Scientist: How does a small protein grip a surface of strands and loops where greasy, polar and charged side chains lie close together? Burying the greasy ones can help, but buried polar groups need partners to replace their water. Our target is a DUF4825 domain-containing protein from Oscillibacter.

Target sequence: MKWLKAHWKAPAVILILLLAWGSWYARPVDLYGLTGLTPSAVNTISFSLRQFDSCVPGGTIDVYGSCTPESPEWDAVREAVETLRFRRPPWNLLLQFFDSNFLTGRQTKDGDYHIMLTPIAQGGGYVNLQFFLDEWTYSSPWSNRNLTLWVEDSRETGNALAEALWSLLEEP

The starting binder has 84 residues: GRGSVNVFQPAPDIPVLNVLAHFEDDDEDVVEQIQFRPNDLPKTAEEFLRKTKAILAENGIELDEAEDAAVREAYEEAQRRAAQ

Predicted starting complex, target first:
Amino acid sequence: MKWLKAHWKAPAVILILLLAWGSWYARPVDLYGLTGLTPSAVNTISFSLRQFDSCVPGGTIDVYGSCTPESPEWDAVREAVETLRFRRPPWNLLLQFFDSNFLTGRQTKDGDYHIMLTPIAQGGGYVNLQFFLDEWTYSSPWSNRNLTLWVEDSRETGNALAEALWSLLEEP
Amino acid sequence: GRGSVNVFQPAPDIPVLNVLAHFEDDDEDVVEQIQFRPNDLPKTAEEFLRKTKAILAENGIELDEAEDAAVREAYEEAQRRAAQ
Repeated sequence: MKWLKAHWKAPAVILILLLAWGSWYARPVDLYGLTGLTPSAVNTISFSLRQFDSCVPGGTIDVYGSCTPESPEWDAVREAVETLRFRRPPWNLLLQFFDSNFLTGRQTKDGDYHIMLTPIAQGGGYVNLQFFLDEWTYSSPWSNRNLTLWVEDSRETGNALAEALWSLLEEP
Repeated sequence: GRGSVNVFQPAPDIPVLNVLAHFEDDDEDVVEQIQFRPNDLPKTAEEFLRKTKAILAENGIELDEAEDAAVREAYEEAQRRAAQ
């Protein structure tokens, strides 16, 4: 405590710089700001859509797929994903160094959605974006864990995306 | 009671597998997600199952014989999709 009382200016400057960095890091970004992928280089969007249903074997109804610019649904899928806006909690800067991929949901209900989206760039760069248990997370080749994202109206946004993507894939 | 283990690969050309284990234990749903990245991706179904079970066991989850088979089949299906 004596050191801090005698040298409070250095800790205060460091704290201010950390707060400024954290505020910048947590700014709203779109998919491309989140992932670092170049928009024109993204040529595949892979997805996994799941709906929990305790009445089916395995507990989920699954749809897997991918689309490319040649797919008829490409523009609709790309637009739906590109309108998302994300903020990264500042503590992700520290959490990325802890190697744990455990995610515990205490309550799943029939009808809940799980979305996994993977935009893939020319050259193989990719990011996994996930909506699960009303939370958004992401991971990348540079991170060994799912990191939390802040999304406005997270539950409503995720459910709306799931329903939109699900309807695109079920339409004949 | 609900019990499932689902394995999926986000894209055919990306060597990443995700495991989603969903179990009801007493009055709680327990969900574990494991991501196998390229450097950690098992090359055989046996190694995949072994690693998956080890991680689940750390969280108090044990697979039965039917679930073991489901995990193996899911790995093999993901590998078949990647090979096309």

Colleague: The model cannot place that binder with confidence. All structures here are computed, and each mutation's effect is inferred from the predicted interface, not measured. Every variant is compared with the reference, the best design so far.

Scientist: What does p.Asn18Val/p.Arg37Trp/p.Pro38Val do to the binder?

Colleague: Predicted affinity is essentially unchanged. Adding hydrophobic side chains to its second strand and a loop yields no reliable pose, so the start remains the reference.

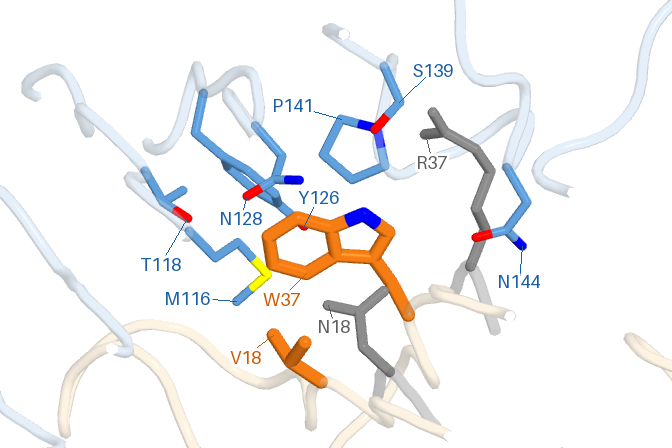
Binder mutations p.Arg37Trp and p.Asn18Val, with old side chains gray, new ones orange and target residues, including Met116, Tyr126 and Asn144, blue. Here and below, any dashes link polar atoms that lie close in one sampled model; the text counts only contacts that most of the models share.

Scientist: And p.Asn6Gly/p.Val16Asp/p.Leu20Ala?

Colleague: That is a predicted loss. Both binder strands lose side-chain bulk and a loop gains a charge, but without a trustworthy pose, contacts cannot explain the result.

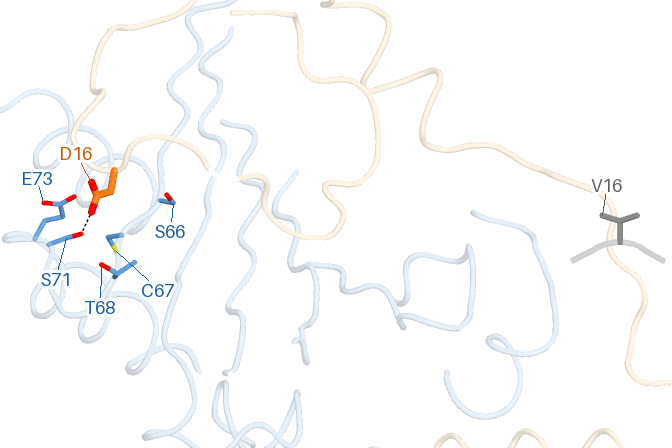
Mutation p.Val16Asp near target Ser66, Thr68 and Glu73, with the old binder laid onto the new pose.

Scientist: What about p.Val16Lys/p.Ile34Asn?

Colleague: Predicted affinity decreases. Two hydrophobic loop residues in the binder become charged or polar, and its placement stays uncertain.

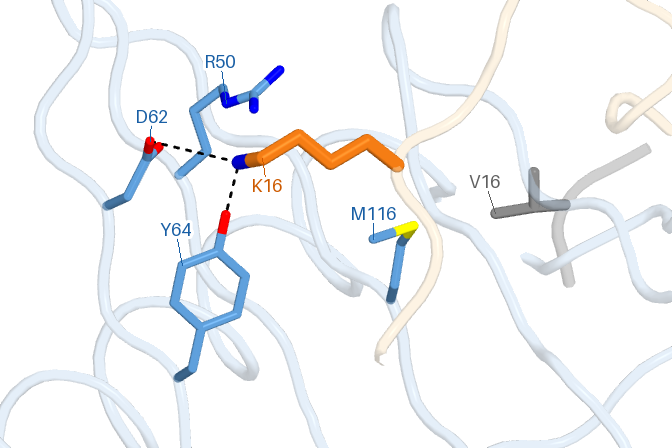
Mutation p.Val16Lys near target Arg50, Asp62 and Tyr64, with the old binder laid onto the new pose.

Scientist: Suppose we take p.Ile34Gln/p.Arg37Gln?

Colleague: It is expected to be a weaker binder. The loop glutamines could form hydrogen bonds, but no dependable pose shows them doing so.

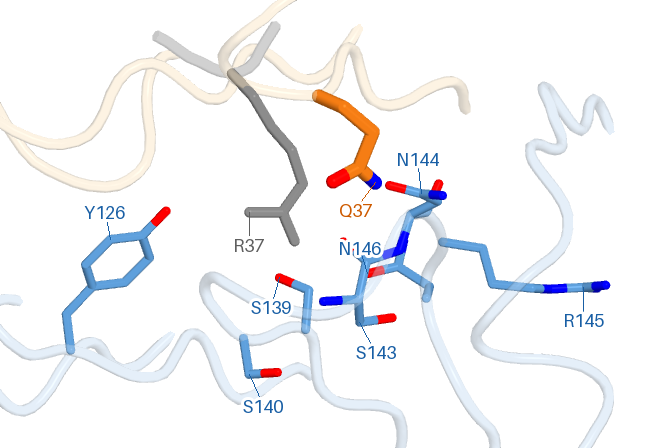
Mutation p.Arg37Gln near target Tyr126, Ser139 and Asn144.

Scientist: How does p.Arg2Asn/p.Ile14Asp/p.Gln33Asn fare?

Colleague: It is less likely to bind, by the model. These loop changes make the binder more negative, though no interface is defined well enough to say whether that matters.

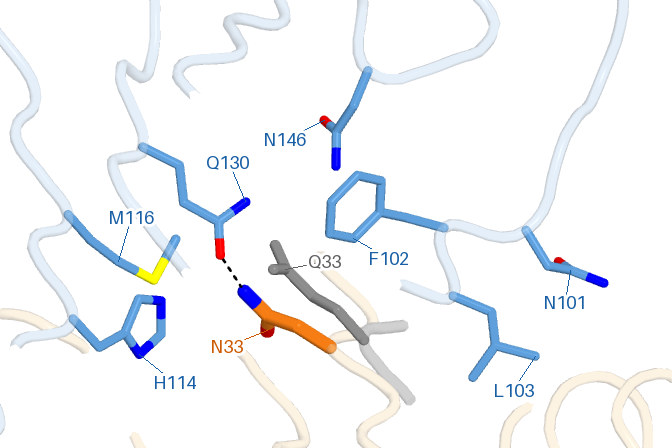
Mutation p.Gln33Asn near target Asn101, Leu103 and Gln130.

Scientist: And p.Asn6Ser/p.Val30Gln/p.Arg37Trp?

Colleague: Predicted affinity holds about level. Tryptophan at binder position 37 again comes without a settled pose, and we keep the starting design.

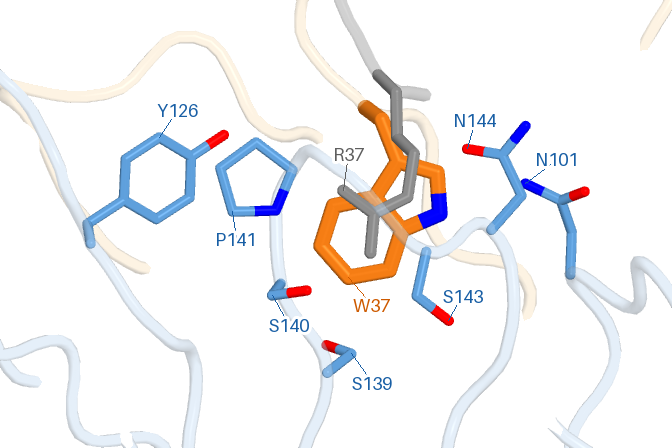
Mutation p.Arg37Trp near target Tyr126, Pro141 and Asn144.

Scientist: What happens with p.Phe8Lys/p.Arg37Asn?

Colleague: Predicted affinity increases, and a confident pose appears. Lys8, on the binder's first strand, hydrogen-bonds to the backbone of target Phe47 and lies against Ser48, Tyr64 and Met116. Lysine suits such mixed surroundings, with a hydrocarbon stem and a charged tip. Binder loop residue Asn37 hydrogen-bonds to target Asp99 and, through its backbone, to Asn101. Either mutation could be responsible, and both enter the reference.

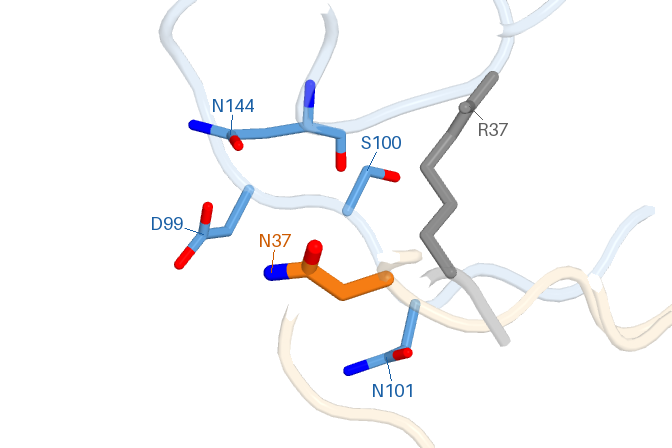
Mutation p.Arg37Asn near target Asp99, Asn101 and Asn144, with the old binder laid onto the new pose.

Scientist: From there, what of p.Arg2Glu/p.Leu20Ala?

Colleague: A large predicted loss follows, and the pose becomes unreliable. Binder Arg2 has no lasting contact, whereas Leu20 rests against target Arg50 and His114. Alanine is probably too short to replace it, although the charge reversal may also contribute.

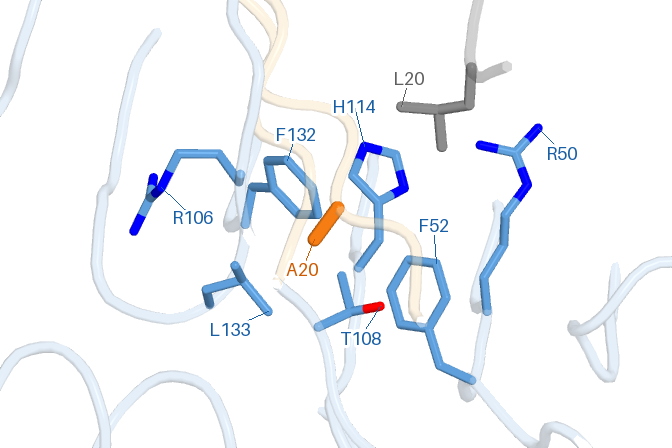
Mutation p.Leu20Ala near target Arg50, His114 and Phe132, with the variant laid onto the earlier pose.

Scientist: Those are sizable substitutions. What about the conservative p.Ile14Leu/p.Phe36Tyr?

Colleague: Predicted affinity decreases sharply, and confidence in the pose goes too. In the reference, binder Ile14 nestles against target Ile120 and Tyr126, while Phe36 only grazes Ser100 and Asn101. Shifted branching or an added hydroxyl might disturb these loops, but the contacts do not settle which.

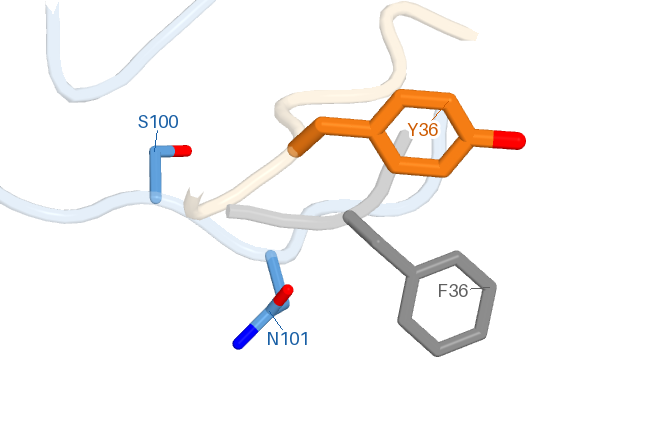
Mutation p.Phe36Tyr near target Ser100 and Asn101, with the variant laid onto the earlier pose.

Scientist: And p.Leu20Phe/p.Glu32His?

Colleague: This is expected to be a stronger binder, and it becomes the reference. Binder Phe20 keeps leucine's contacts with target Arg50 and His114 and also reaches Phe132. A broad ring plausibly suits those flat side chains. Binder His32 touches target Leu103, as the glutamate does, but sheds the negative charge. Elsewhere, binder Asn6 and Lys8 gain hydrogen bonds to target Tyr64 and Ser48, respectively, so the benefit cannot be assigned to the ring alone.

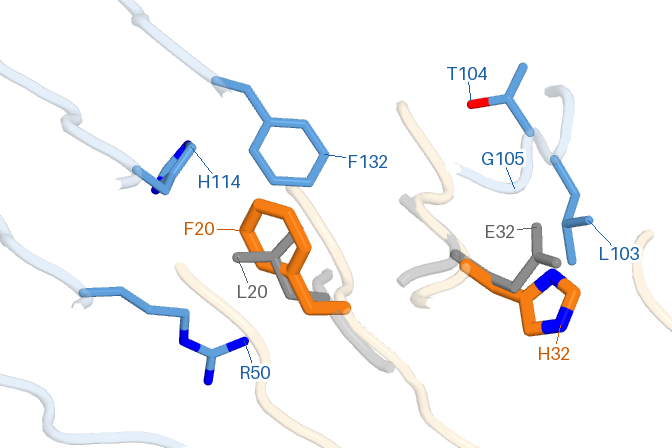
Mutations p.Leu20Phe and p.Glu32His with target Arg50, Leu103, His114 and Phe132.

Scientist: What does p.Asn18Asp/p.Gln33Pro/p.Leu41Pro bring?

Colleague: It brings a large predicted gain. On the binder's second strand, Asn18 hydrogen-bonds to target Gln130. Asp18 instead forms a salt bridge with target Arg50, hydrogen-bonds to Ser48 and touches Met116, giving its charge suitable partners. Binder Pro33 gives up glutamine's backbone hydrogen bond with target Thr104, but keeps Phe132 and adds Arg106. Its ring may also stiffen the loop. Binder position 41 has no persistent contact either way. All three are carried forward, with the credit unresolved.

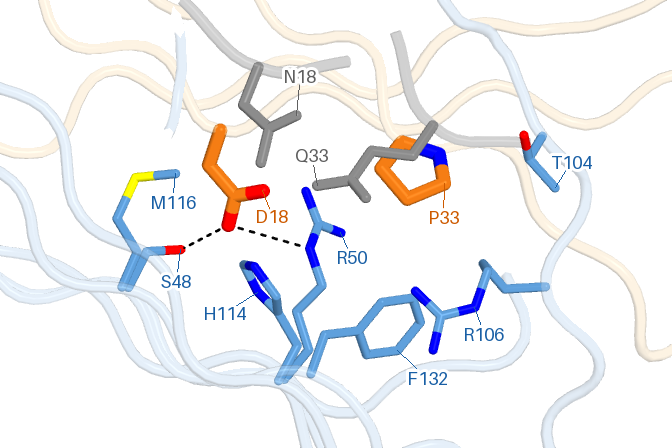
Mutations p.Gln33Pro and p.Asn18Asp with target Ser48, Arg50, Arg106 and Phe132.

Scientist: How about p.Val31Leu/p.Ile55Leu?

Colleague: By the model, it is much less likely to bind. Binder Val31 sits against target Phe52 and Phe132. Leucine keeps Phe52 and the backbone hydrogen bond with Arg106, but exchanges Phe132 for Thr108, suggesting a poorer fit between the rings. In the binder's first helix, Leu55 makes fuller contact than isoleucine, meeting target Asn101 and Phe102, while neighboring binder Glu58 loses its hydrogen bond to Asn101.

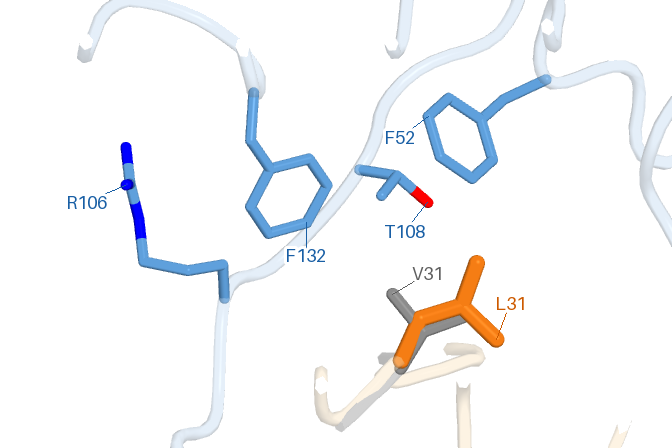
Mutation p.Val31Leu with target Phe52, Arg106, Thr108 and Phe132.

Scientist: And p.Asn6Leu/p.Arg81Ile?

Colleague: Predicted affinity decreases steeply. Binder Asn6 hydrogen-bonds to target Arg50, which leucine's side chain cannot do; it merely brushes Arg50 and Gly58. Ile81, in the binder's second helix, sits more closely on target Tyr64 than arginine does, but binder Asp18 trades target Ser48 for His114. Disturbing the polar network around Arg50 may outweigh the added packing.

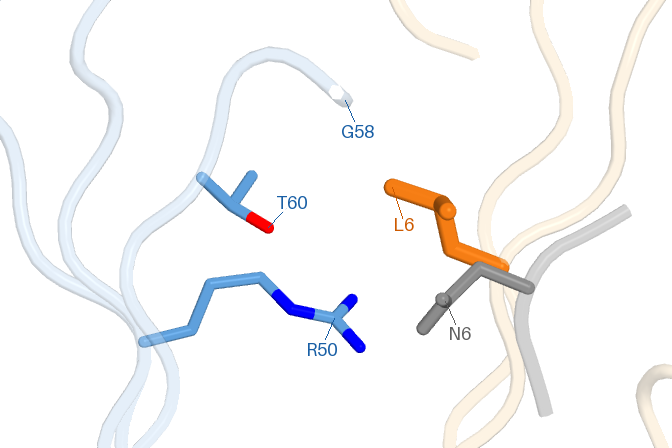
Mutation p.Asn6Leu with target Arg50, Gly58 and Thr60.

Scientist: What comes of p.Leu17Phe/p.Asp18Asn/p.Ile55Phe?

Colleague: A much weaker binder is expected. Back as asparagine, binder position 18 retains target Met116 but loses the Arg50 salt bridge and Ser48 hydrogen bond. Binder Phe17 loses leucine's light touch on Met116, while Phe55 settles against target Asn101 and Leu103. This supports a role for the carboxylate without isolating it.

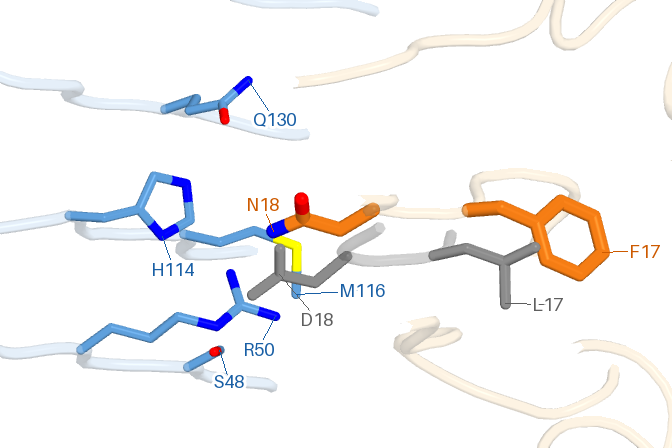
Mutations p.Asp18Asn and p.Leu17Phe with target Ser48, Arg50 and Met116.

Scientist: What about p.Lys8Glu/p.Asn37Tyr?

Colleague: The predicted loss is large. In the reference, binder Lys8 forms a salt bridge with target Asp62, despite lying near the positive Arg50. Glutamate keeps Tyr64 and touches Met116, but cannot pair with another acid. Binder Tyr37 spreads over target Ser139, Asn144, Arg145 and Asn146, bonding to the last one's backbone, yet loses asparagine's hydrogen bonds to Asp99 and Asn144. The wider contact apparently fails to make up for the lost pairings.

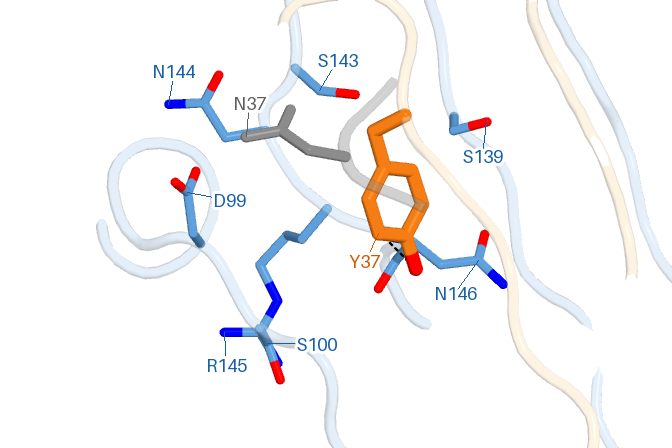
Mutation p.Asn37Tyr with target Asp99, Ser139, Asn144 and Asn146.

Scientist: And p.Val16Tyr/p.Val19Tyr?

Colleague: Predicted affinity decreases greatly. Binder Val16 lies against target Tyr126 and Asn128. Tyrosine reaches Met116 and hydrogen-bonds to Asn128 and Ser139, but leaves Tyr126. Binder Tyr19 lacks even valine's faint contact with target Arg50. Binder Ile14 also parts from target Ile120, and Lys8 no longer packs against Asp62, so the extra bulk may displace this stretch.

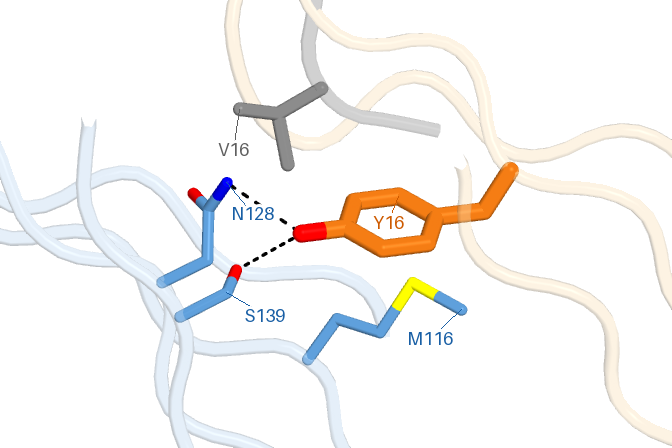
Mutation p.Val16Tyr with target Met116, Asn128 and Ser139, with the old binder laid onto the new pose.

Scientist: How does p.Asp27Glu/p.Leu56Val do?

Colleague: It is less likely to bind, by the model. Binder Glu27 just reaches target Gln107, where aspartate has no regular contact, and helix residue Val56 meets target Leu103 more fully than leucine does. However, binder Gln35 and Glu58 lose hydrogen bonds to target Gln130 and Asn101, respectively, which may account for the decline.

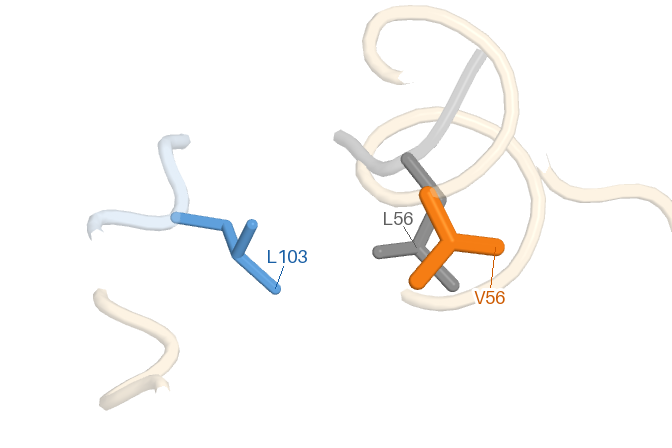
Mutation p.Leu56Val beside target Leu103.

Scientist: Which design comes out best overall?

Colleague: The one carrying p.Phe8Lys/p.Asn18Asp/p.Leu20Phe/p.Glu32His/p.Gln33Pro/p.Arg37Asn/p.Leu41Pro. It has a confident interface and is expected to be a much stronger binder than the start.

Its sequence is: GRGSVNVKQPAPDIPVLDVFAHFEDDDEDVVHPIQFNPNDPPKTAEEFLRKTKAILAENGIELDEAEDAAVREAYEEAQRRAAQ

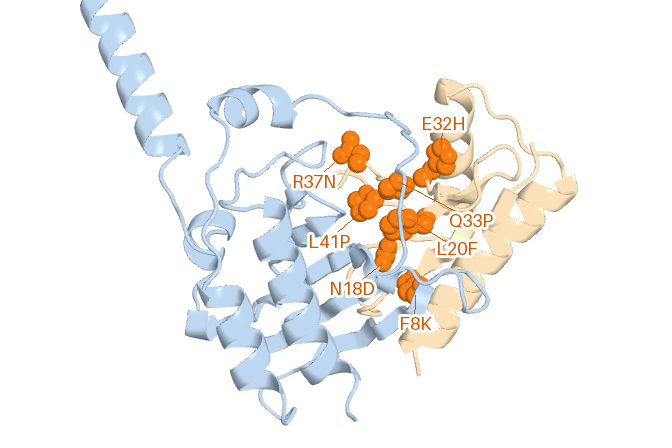
The final complex, with the target pale blue, the binder pale orange and side chains that differ from the start as orange spheres.

Scientist: So what does this target want from a binder?

Colleague: The predictions favor matched polar groups along the target's strands: an acid at binder position 18 for Arg50 and Ser48, a base at 8 for Asp62, and a hydrogen-bonding side chain at 6 for Arg50. Beside them, they favor a ring at binder position 20 against target Arg50, His114 and Phe132, compact Val31 and Pro33 against Phe132, and branched Ile14 and Val16 against Tyr126.

Along the target's loops, the modelled binder uses backbone hydrogen bonds from positions 29 and 31 to Thr108 and Arg106, His32 against Leu103, and a small amide at 37 for Asp99 and Asn144. Binder Gln35 and Glu58 add hydrogen bonds to target Gln130 and Asn101.

Because the mutations come in groups, these preferences are inferences. Still, the predictions argue against shrinking binder position 20, enlarging 16 or 31, removing the charge pairs, or buying extra packing at the cost of established hydrogen bonds.